Target, the SCP2 sterol-binding domain-containing protein from a Deltaproteobacteria bacterium: MAEPLSVKPIFEAMPFSLNKEAVKEAAAVYQFNLSGEGGGQFVVAIKNGACTVQEGVTPAPDATISAAAADYLSVVTGAVPFGLAYINGRLKVEGDLRLVLRLGTYFAPQS

Starting design, a 63-residue minibinder: DLSLAEVLREILRMLEEALEENGTVDEEEFMRKVRKLVKDMPEEDQELAIDFAKEAYDYFQNQ

Predicted starting complex, target first:
Amino acid sequence: MAEPLSVKPIFEAMPFSLNKEAVKEAAAVYQFNLSGEGGGQFVVAIKNGACTVQEGVTPAPDATISAAAADYLSVVTGAVPFGLAYINGRLKVEGDLRLVLRLGTYFAPQS
Amino acid sequence: DLSLAEVLREILRMLEEALEENGTVDEEEFMRKVRKLVKDMPEEDQELAIDFAKEAYDYFQNQ
């Protein structure tokens, strides 16, 4: 499988990939800062059983996820579990770790 | 009193130790130890830790 060169299409697909059962009571705003080629800054908001995505920054996210774009791509393509990437330092989390770990389950095939 | 992050690290340590000592890990026994480790945490944190343990187990079994 050819790997994506950019994270932007992945974020644009998030609203359509959401596991509605997993997020029905969730409310959180996430800031993603993805460095390097193909990266960017994205704001993901989850509320009312839905996900919205905007490019840019927000002044008060509930959590901030920072990583090299390539590392983030390995997580979202399923090569590395989200929690393991966090523990191994490939994803850096500021703010509410619990919200970030639950985010990984919102898009998992079984959860 | 362990934070969620500390619990996740301990789960990984337990898994790695079992792999080093035995070459394989019995999933049911590993998960039983994980559930015992997290039994006094808030229910949401228990769920997150158990999910992490399952994902880590599967990851190392498929390498």

The site on the target is largely hydrophobic. A loop supplies A79, V80 and P81, and helices supply G83, L84, Y86, I87, N88, L97 and L101, along with the positively charged R98 and R102. The binder faces it with L4, L8, R9 and L12 from helix 1 and E44, D45, L48, F52, E55 and Y59 from helix 3. Throughout, residues numbered 79 or higher belong to the target, and lower numbers to the binder.

All structures here are predicted, and every binding outcome is computed from them rather than measured.

## Design 1: L8M

The binder's L8 rests against I87 and L101 of the target. Computationally, the binder carrying L8M binds more favorably than the starting design. M8 keeps these partners and also reaches G83. Glycine has no side chain, so it leaves room on a helix surface, and the long, flexible methionine probably fills that space better than leucine. L8M is carried forward.

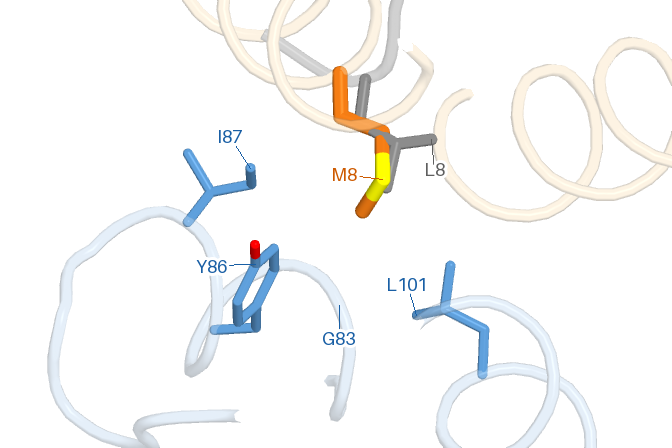
L8M near the target's G83, Y86, I87 and L101, with the old side chain in gray, the new one in orange and target residues in blue. Dashes in these pictures mark polar contacts in a single prediction; the text goes by what most predictions agree on, which may be fewer bonds.

## Design 2: L4Q

L4, near the start of helix 1, lies against the target's L101. The L4Q variant's predicted affinity falls sharply, and the substitution is dropped. Q4 touches L97 as well as L101, while the binder's F52 loses I87. The likely problem is a polar amide between leucines, which cannot replace the hydrogen bonds it makes with water. Touching a surface is different from suiting it.

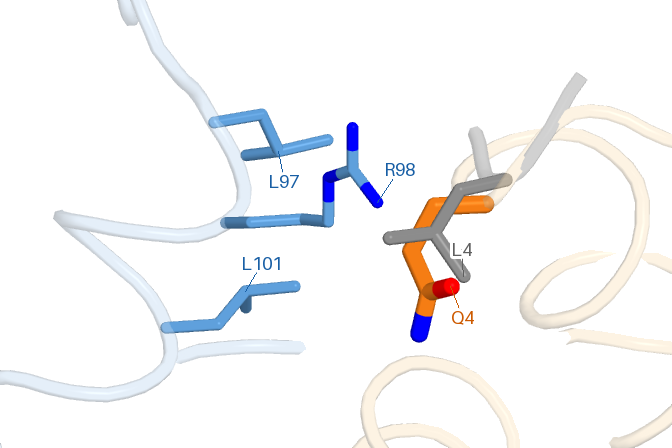
L4Q beside the target's L97, R98 and L101.

## Design 3: A5S

A5 only grazes the target's Y86, I87 and L97. Between the best design so far and the A5S variant, neither is predicted to be the better binder. S5 settles against Y86, and F52 again slips off I87. Serine is nearly as small as alanine, which may be why it is tolerated. A5 stays.

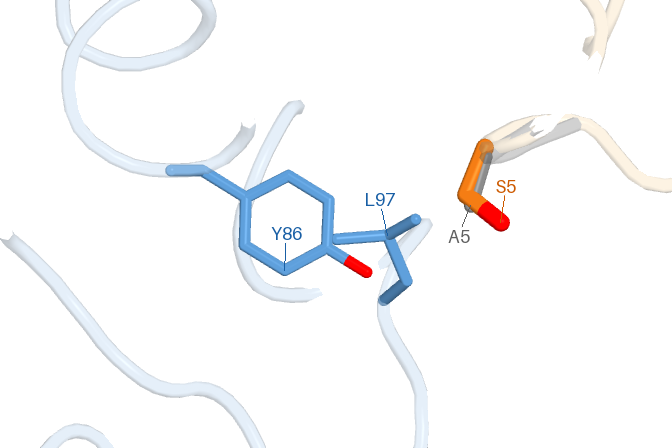
A5S with the target's Y86 and L97.

## Design 4: L4E/L12K/F52S

These substitutions replace L4, which meets the target's L101, L12, which meets L84, and F52, which covers G83, L84 and I87. Modelled recognition of the target is far poorer than in the best design so far. No reliable bound arrangement emerges, so there are no new contacts to read. Trading hydrophobic side chains for charged or small polar ones plausibly strips the binding face, though the blame cannot be divided. None is kept.

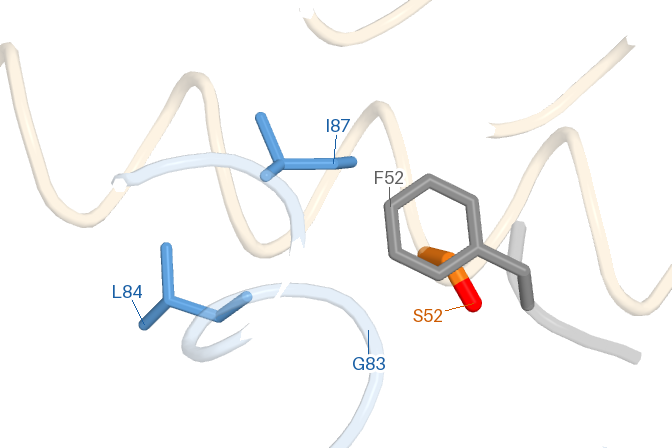
F52S with the target's G83, L84 and I87.

## Design 5: F52M

Here F52, the ring over the target's G83, L84 and I87, changes alone. Computationally, the F52M binder compares very unfavorably with the best design so far. M52 merely brushes G83, and a new contact between M8 and Y86 does not compensate. Methionine is hydrophobic too, so shape seems to matter: a broad, flat ring can lie over a glycine and reach its neighbors. F52 stays.

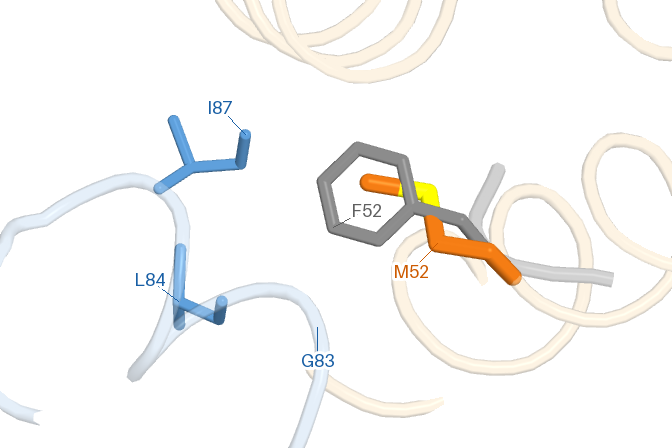
F52M with the target's G83, L84 and I87.

## Design 6: Y59I

Y59, late in helix 3, leans on the target's P81 and L84. Predicted affinity drops steeply with Y59I. I59 still meets P81 but no longer L84. Aromatic rings stack well on proline, and the shorter, branched isoleucine probably cannot span the same surface. The tyrosine is retained.

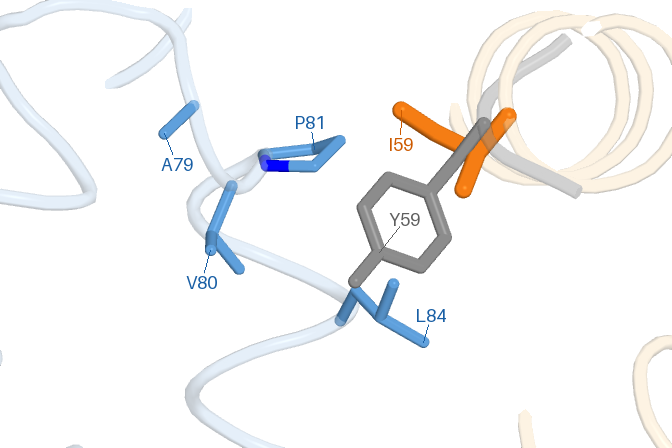
Y59I near the target's A79, V80, P81 and L84.

## Design 7: A5I/M8Y/L48K

A5 sits lightly by the target's Y86, I87 and L97, M8 contacts G83, I87 and L101, and L48 contacts R98 and L101. Of the best design so far and this variant, the former is by far the better predicted binder. The variant finds no dependable placement on the target. Larger side chains at 5 and 8 may crowd the interface, and K48 would bring a positive charge toward R98, but these possibilities are not separated. All three are discarded.

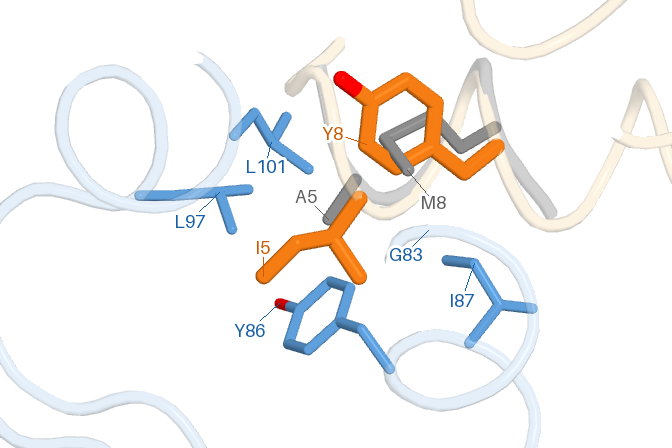
M8Y and A5I, with the variant laid onto the earlier design's pose, near the target's G83, Y86, I87, L97 and L101.

## Design 8: L12F

L12 touches the target's L84. In the L12F variant, predicted recognition about equals that of the best design so far. F12 holds L84 and extends to I87. The position apparently has room for a larger hydrophobic group, yet the added contact brings no clear gain, and L12 remains.

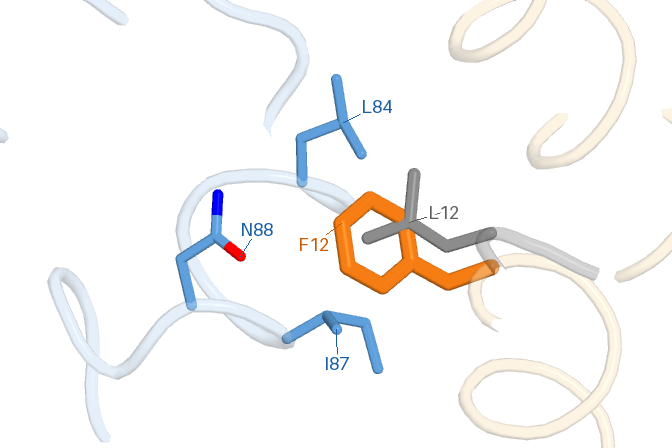
L12F beside the target's L84, I87 and N88.

## Design 9: L4V/M8T/E55F

L4 meets the target's L101, M8 meets G83, I87 and L101, and E55 lies against P81. Computationally, the binder carrying L4V/M8T/E55F binds far less favorably than the best design so far, and it is set aside. Its position on the target is too uncertain to assign contacts. Valine and threonine are shorter and less favorable in helices than the residues they replace, so helix 1 may lose its grip. The effect of F55 alone is unknown.

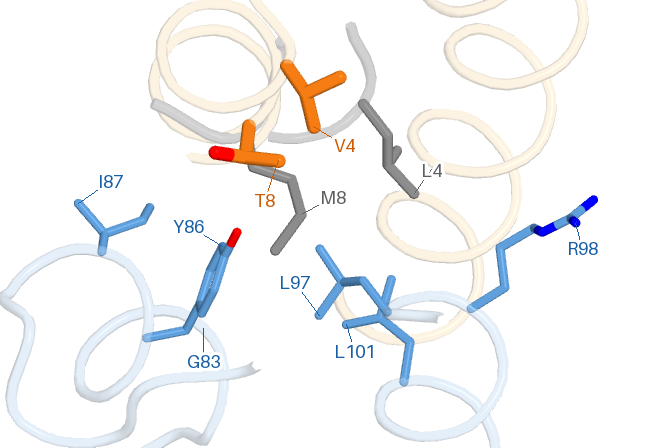
M8T and L4V with the target's G83, Y86, I87, L97, R98 and L101.

## Design 10: E44Q

In the best design so far, E44 lies along the target's R98 and R102 and forms a salt bridge with R102. With E44Q, predicted affinity is roughly maintained. The neutral Q44 loses the bridge and only skims R102, and F52 loses I87. Exposed salt bridges often contribute little because water competes for both charges, which may be the case here. E44 is left in place.

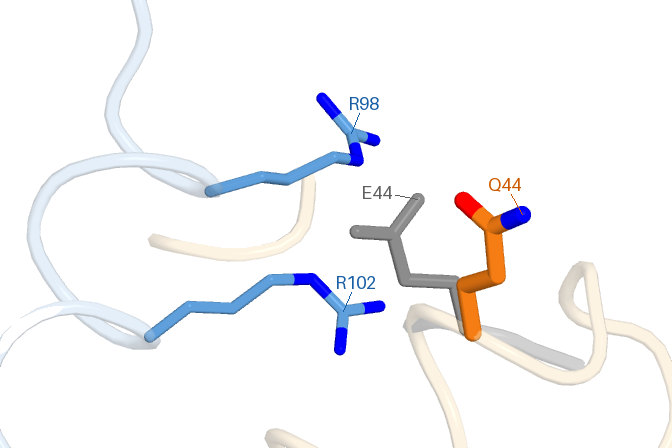
E44Q with the target's R98 and R102.

## Design 11: E44L

The same glutamate, with its contacts to R98 and R102 and its salt bridge, now becomes leucine. The predictions favor neither this variant nor the best design so far. L44 lies against both target arginines, whose side chains offer nonpolar stretches as well as charge. Together with E44Q, this suggests that position 44 does not need a negative charge. With no gain, E44 stays.

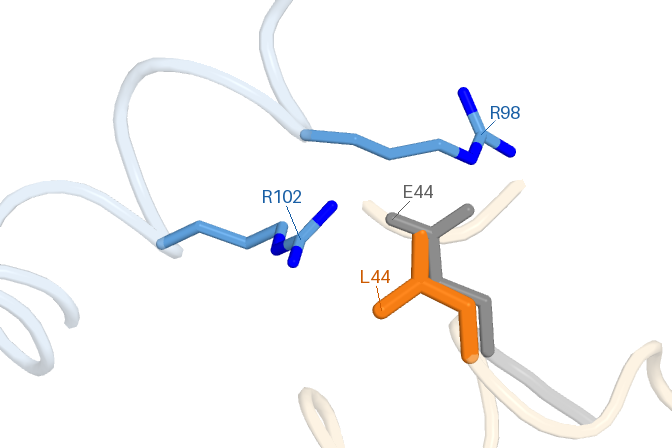
E44L with the target's R98 and R102.

## Design 12: R9K/E44Y/Y59Q

R9 rests on the target's I87, E44 on R98 and R102, and Y59 on P81 and L84. The variant's modelled recognition is much poorer than that of the best design so far. K9 and Y44 keep the same neighbors, though the salt bridge goes, while Q59 keeps L84 and loses P81. Since position 44 has been tolerant and Y59I was costly alone, losing the ring at 59 is the leading suspect, without being proven. The set is dropped.

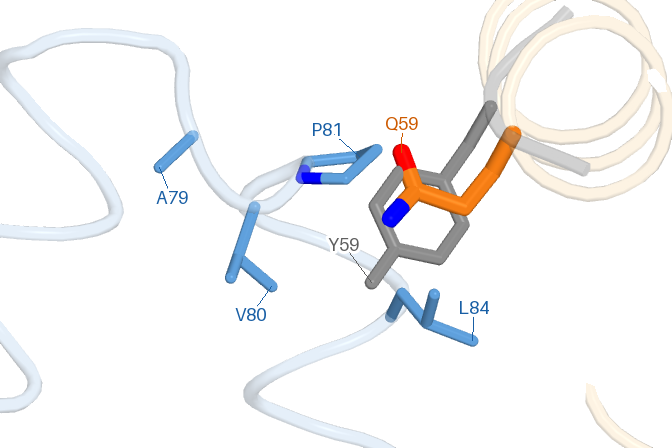
Y59Q near the target's A79, V80, P81 and L84.

## Design 13: L4D/A5L/R9V

All three positions are on helix 1: L4 against the target's L101, A5 just reaching Y86, I87 and L97, and R9 against I87. Computationally, this binder fares far worse than the best design so far and is not kept. No trustworthy complex is predicted. An aspartate facing leucine fits the difficulty seen with L4Q, although extra bulk at 5 or the shorter residue at 9 could contribute.

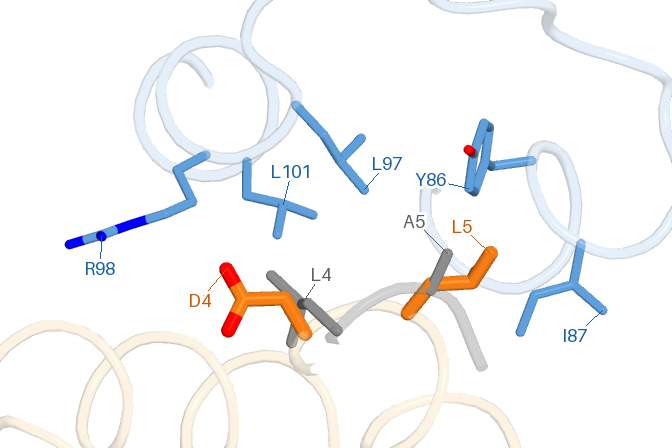
L4D and A5L with the target's Y86, I87, L97, R98 and L101.

## Design 14: L4V/L48Y/F52L

L4 and L48 share the target's L101, L48 also touches R98, and F52 spans G83, L84 and I87. The variant's predicted affinity decreases greatly, and the model cannot place it with confidence. The new residues all retain considerable nonpolar surface, so that alone seems insufficient. Removing the ring at 52 echoes F52M, but the other substitutions may share responsibility. None goes forward.

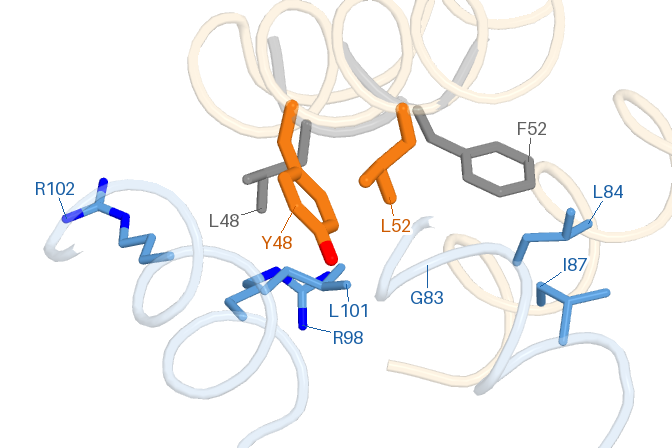
L48Y and F52L, with the variant laid onto the earlier design's pose, near the target's G83, L84, I87, R98, L101 and R102.

## Design 15: L48F/E55S/N62S

L48 contacts the target's R98 and L101, E55 contacts P81, and N62 has no lasting contact. Of this variant and the best design so far, the better predicted binder is the variant. F48 keeps R98 and L101 and adds R102, S55 stays on P81, and S62 remains uninvolved. Elsewhere Y59 gains V80, while M8 gives up L101 and F52 gives up I87.

A phenyl ring can pair with both leucine and arginine, making F48 an attractive explanation. The smaller S55 might also let helix 3 settle nearer the loop. No design separates these effects, so the credit belongs to the set, and all three are carried forward.

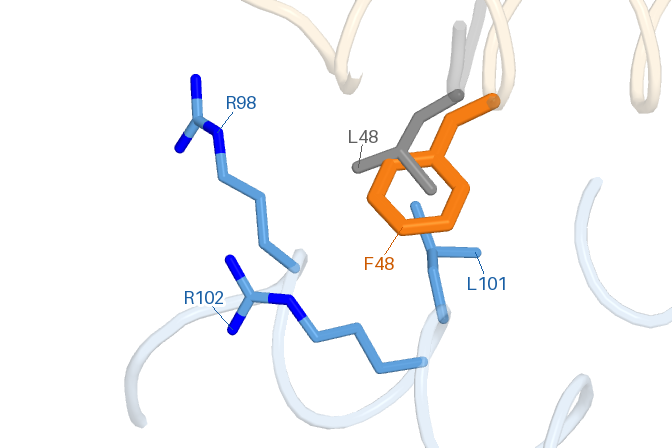
L48F with the target's R98, L101 and R102.

## Design 16: A56M

A56 on helix 3 makes no consistent contact with the target. With A56M, predicted recognition is poorer than in the new best design so far. M56 reaches P81 and L84, but Y59 loses V80. The methionine probably intrudes on a surface that F52, S55 and Y59 already occupy, disturbing their fit. A56 is kept.

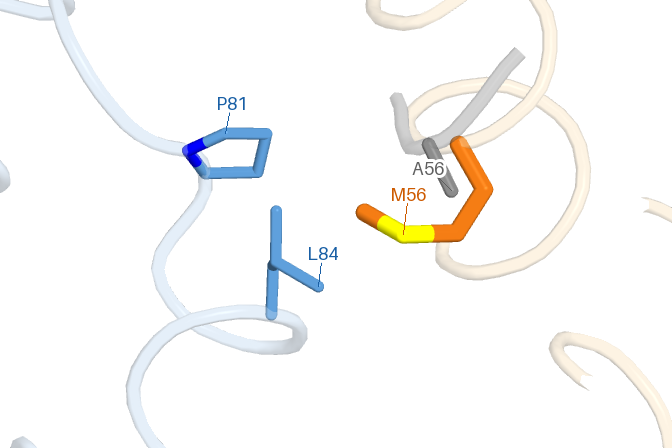
A56M with the target's P81 and L84.

## Design 17: K33A

K33 is on helix 2 and does not engage the target. Computationally, the K33A binder binds comparably to the best design so far. A33 makes no steady contact either, as expected for a position away from the interface. The substitution is not adopted.

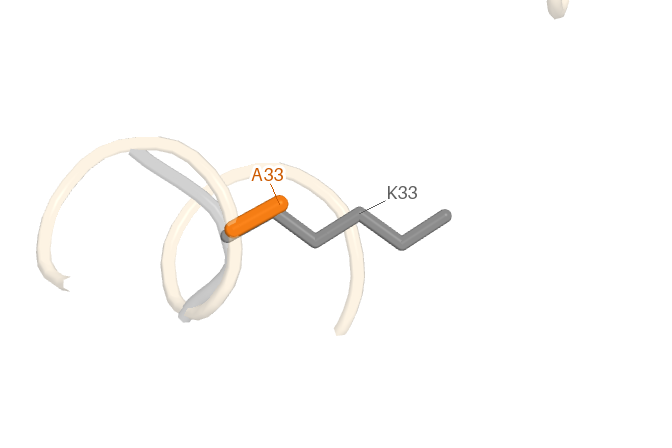
K33A, with no target residue close enough to be drawn.

## Design 18: K33A/A56M/Y57H

None of K33, A56 and Y57 touches the target steadily. The variant's predicted affinity decreases, and it is passed over. A33 and H57 stay out of contact, while M56 again meets P81 and L84 and Y59 again loses V80. This repeats the pattern of A56M alone, and K33A alone was neutral, so M56 is the likely cause.

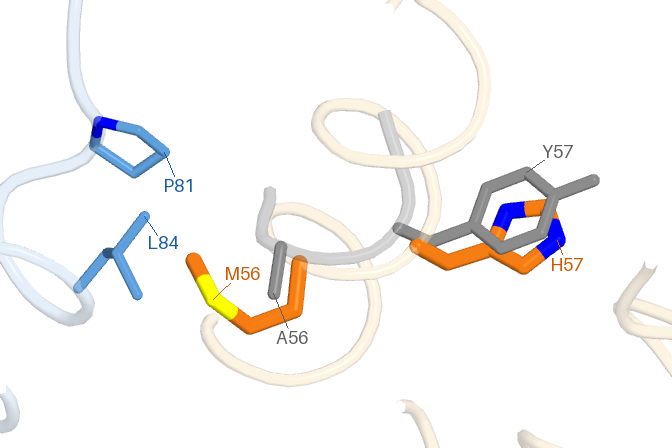
A56M and Y57H with the target's P81 and L84.

## Design 19: F48Y

F48 lies against the target's R98, L101 and R102, and F48Y adds just a hydroxyl to its ring. Of the two designs, the best design so far is much the stronger predicted binder. Y48 holds only L101. The changes extend to both ends of the interface, as L4 loses L97 and Y59 loses V80. The hydroxyl may lack room or a hydrogen-bond partner, shifting the ring and the binder with it. F48 stays.

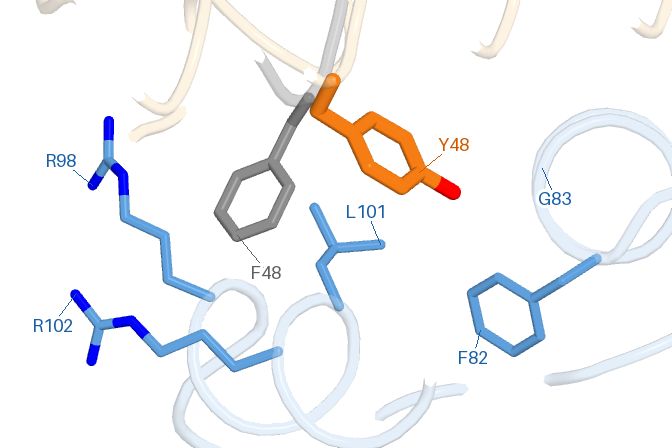
F48Y among the target's F82, G83, R98, L101 and R102.

## What the target wants

The best design overall is design 15, which carries L8M/L48F/E55S/N62S. Its interface is modelled with confidence, and it is predicted to bind far better than the starting design.

Final sequence: DLSLAEVMREILRMLEEALEENGTVDEEEFMRKVRKLVKDMPEEDQEFAIDFAKSAYDYFQSQ

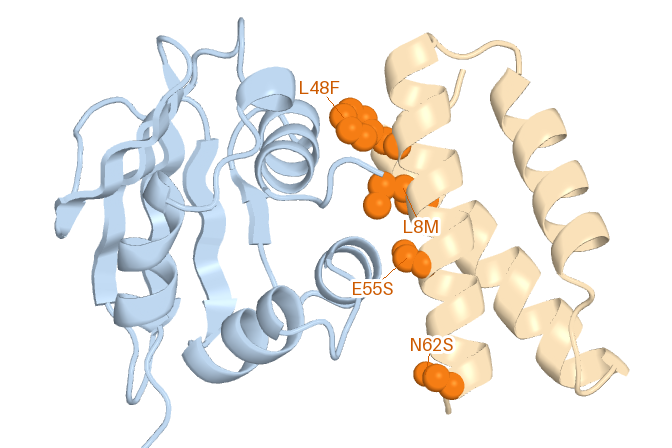
The whole final complex, with the target in pale blue, the binder in pale orange and the side chains that differ from the start as orange spheres.

On helix 1, the predictions favor nonpolar side chains with enough reach: leucine at 4, which now meets the target's L97, methionine at 8 over G83 and I87, and leucine or phenylalanine at 12 against L84 and I87. Alanine and serine both suit position 5.

On helix 3, they favor aromatic rings: F52 over the target's G83 and L84, and Y59 against V80, P81 and L84. Position 48 does best as phenylalanine against R98, L101 and R102, a result obtained in company with S55 and S62. The charge at 44 appears dispensable. The binder's D45 keeps its salt bridge to R98 but is never varied, so its worth is unknown.

The predictions argue against a polar residue at 4, giving up the rings at 52 or 59, a tyrosine hydroxyl at 48, and a long side chain at 56. Added contacts do not by themselves improve predicted binding. This target appears to reward side chains that match its hydrophobic surface in both shape and chemistry without displacing their neighbors.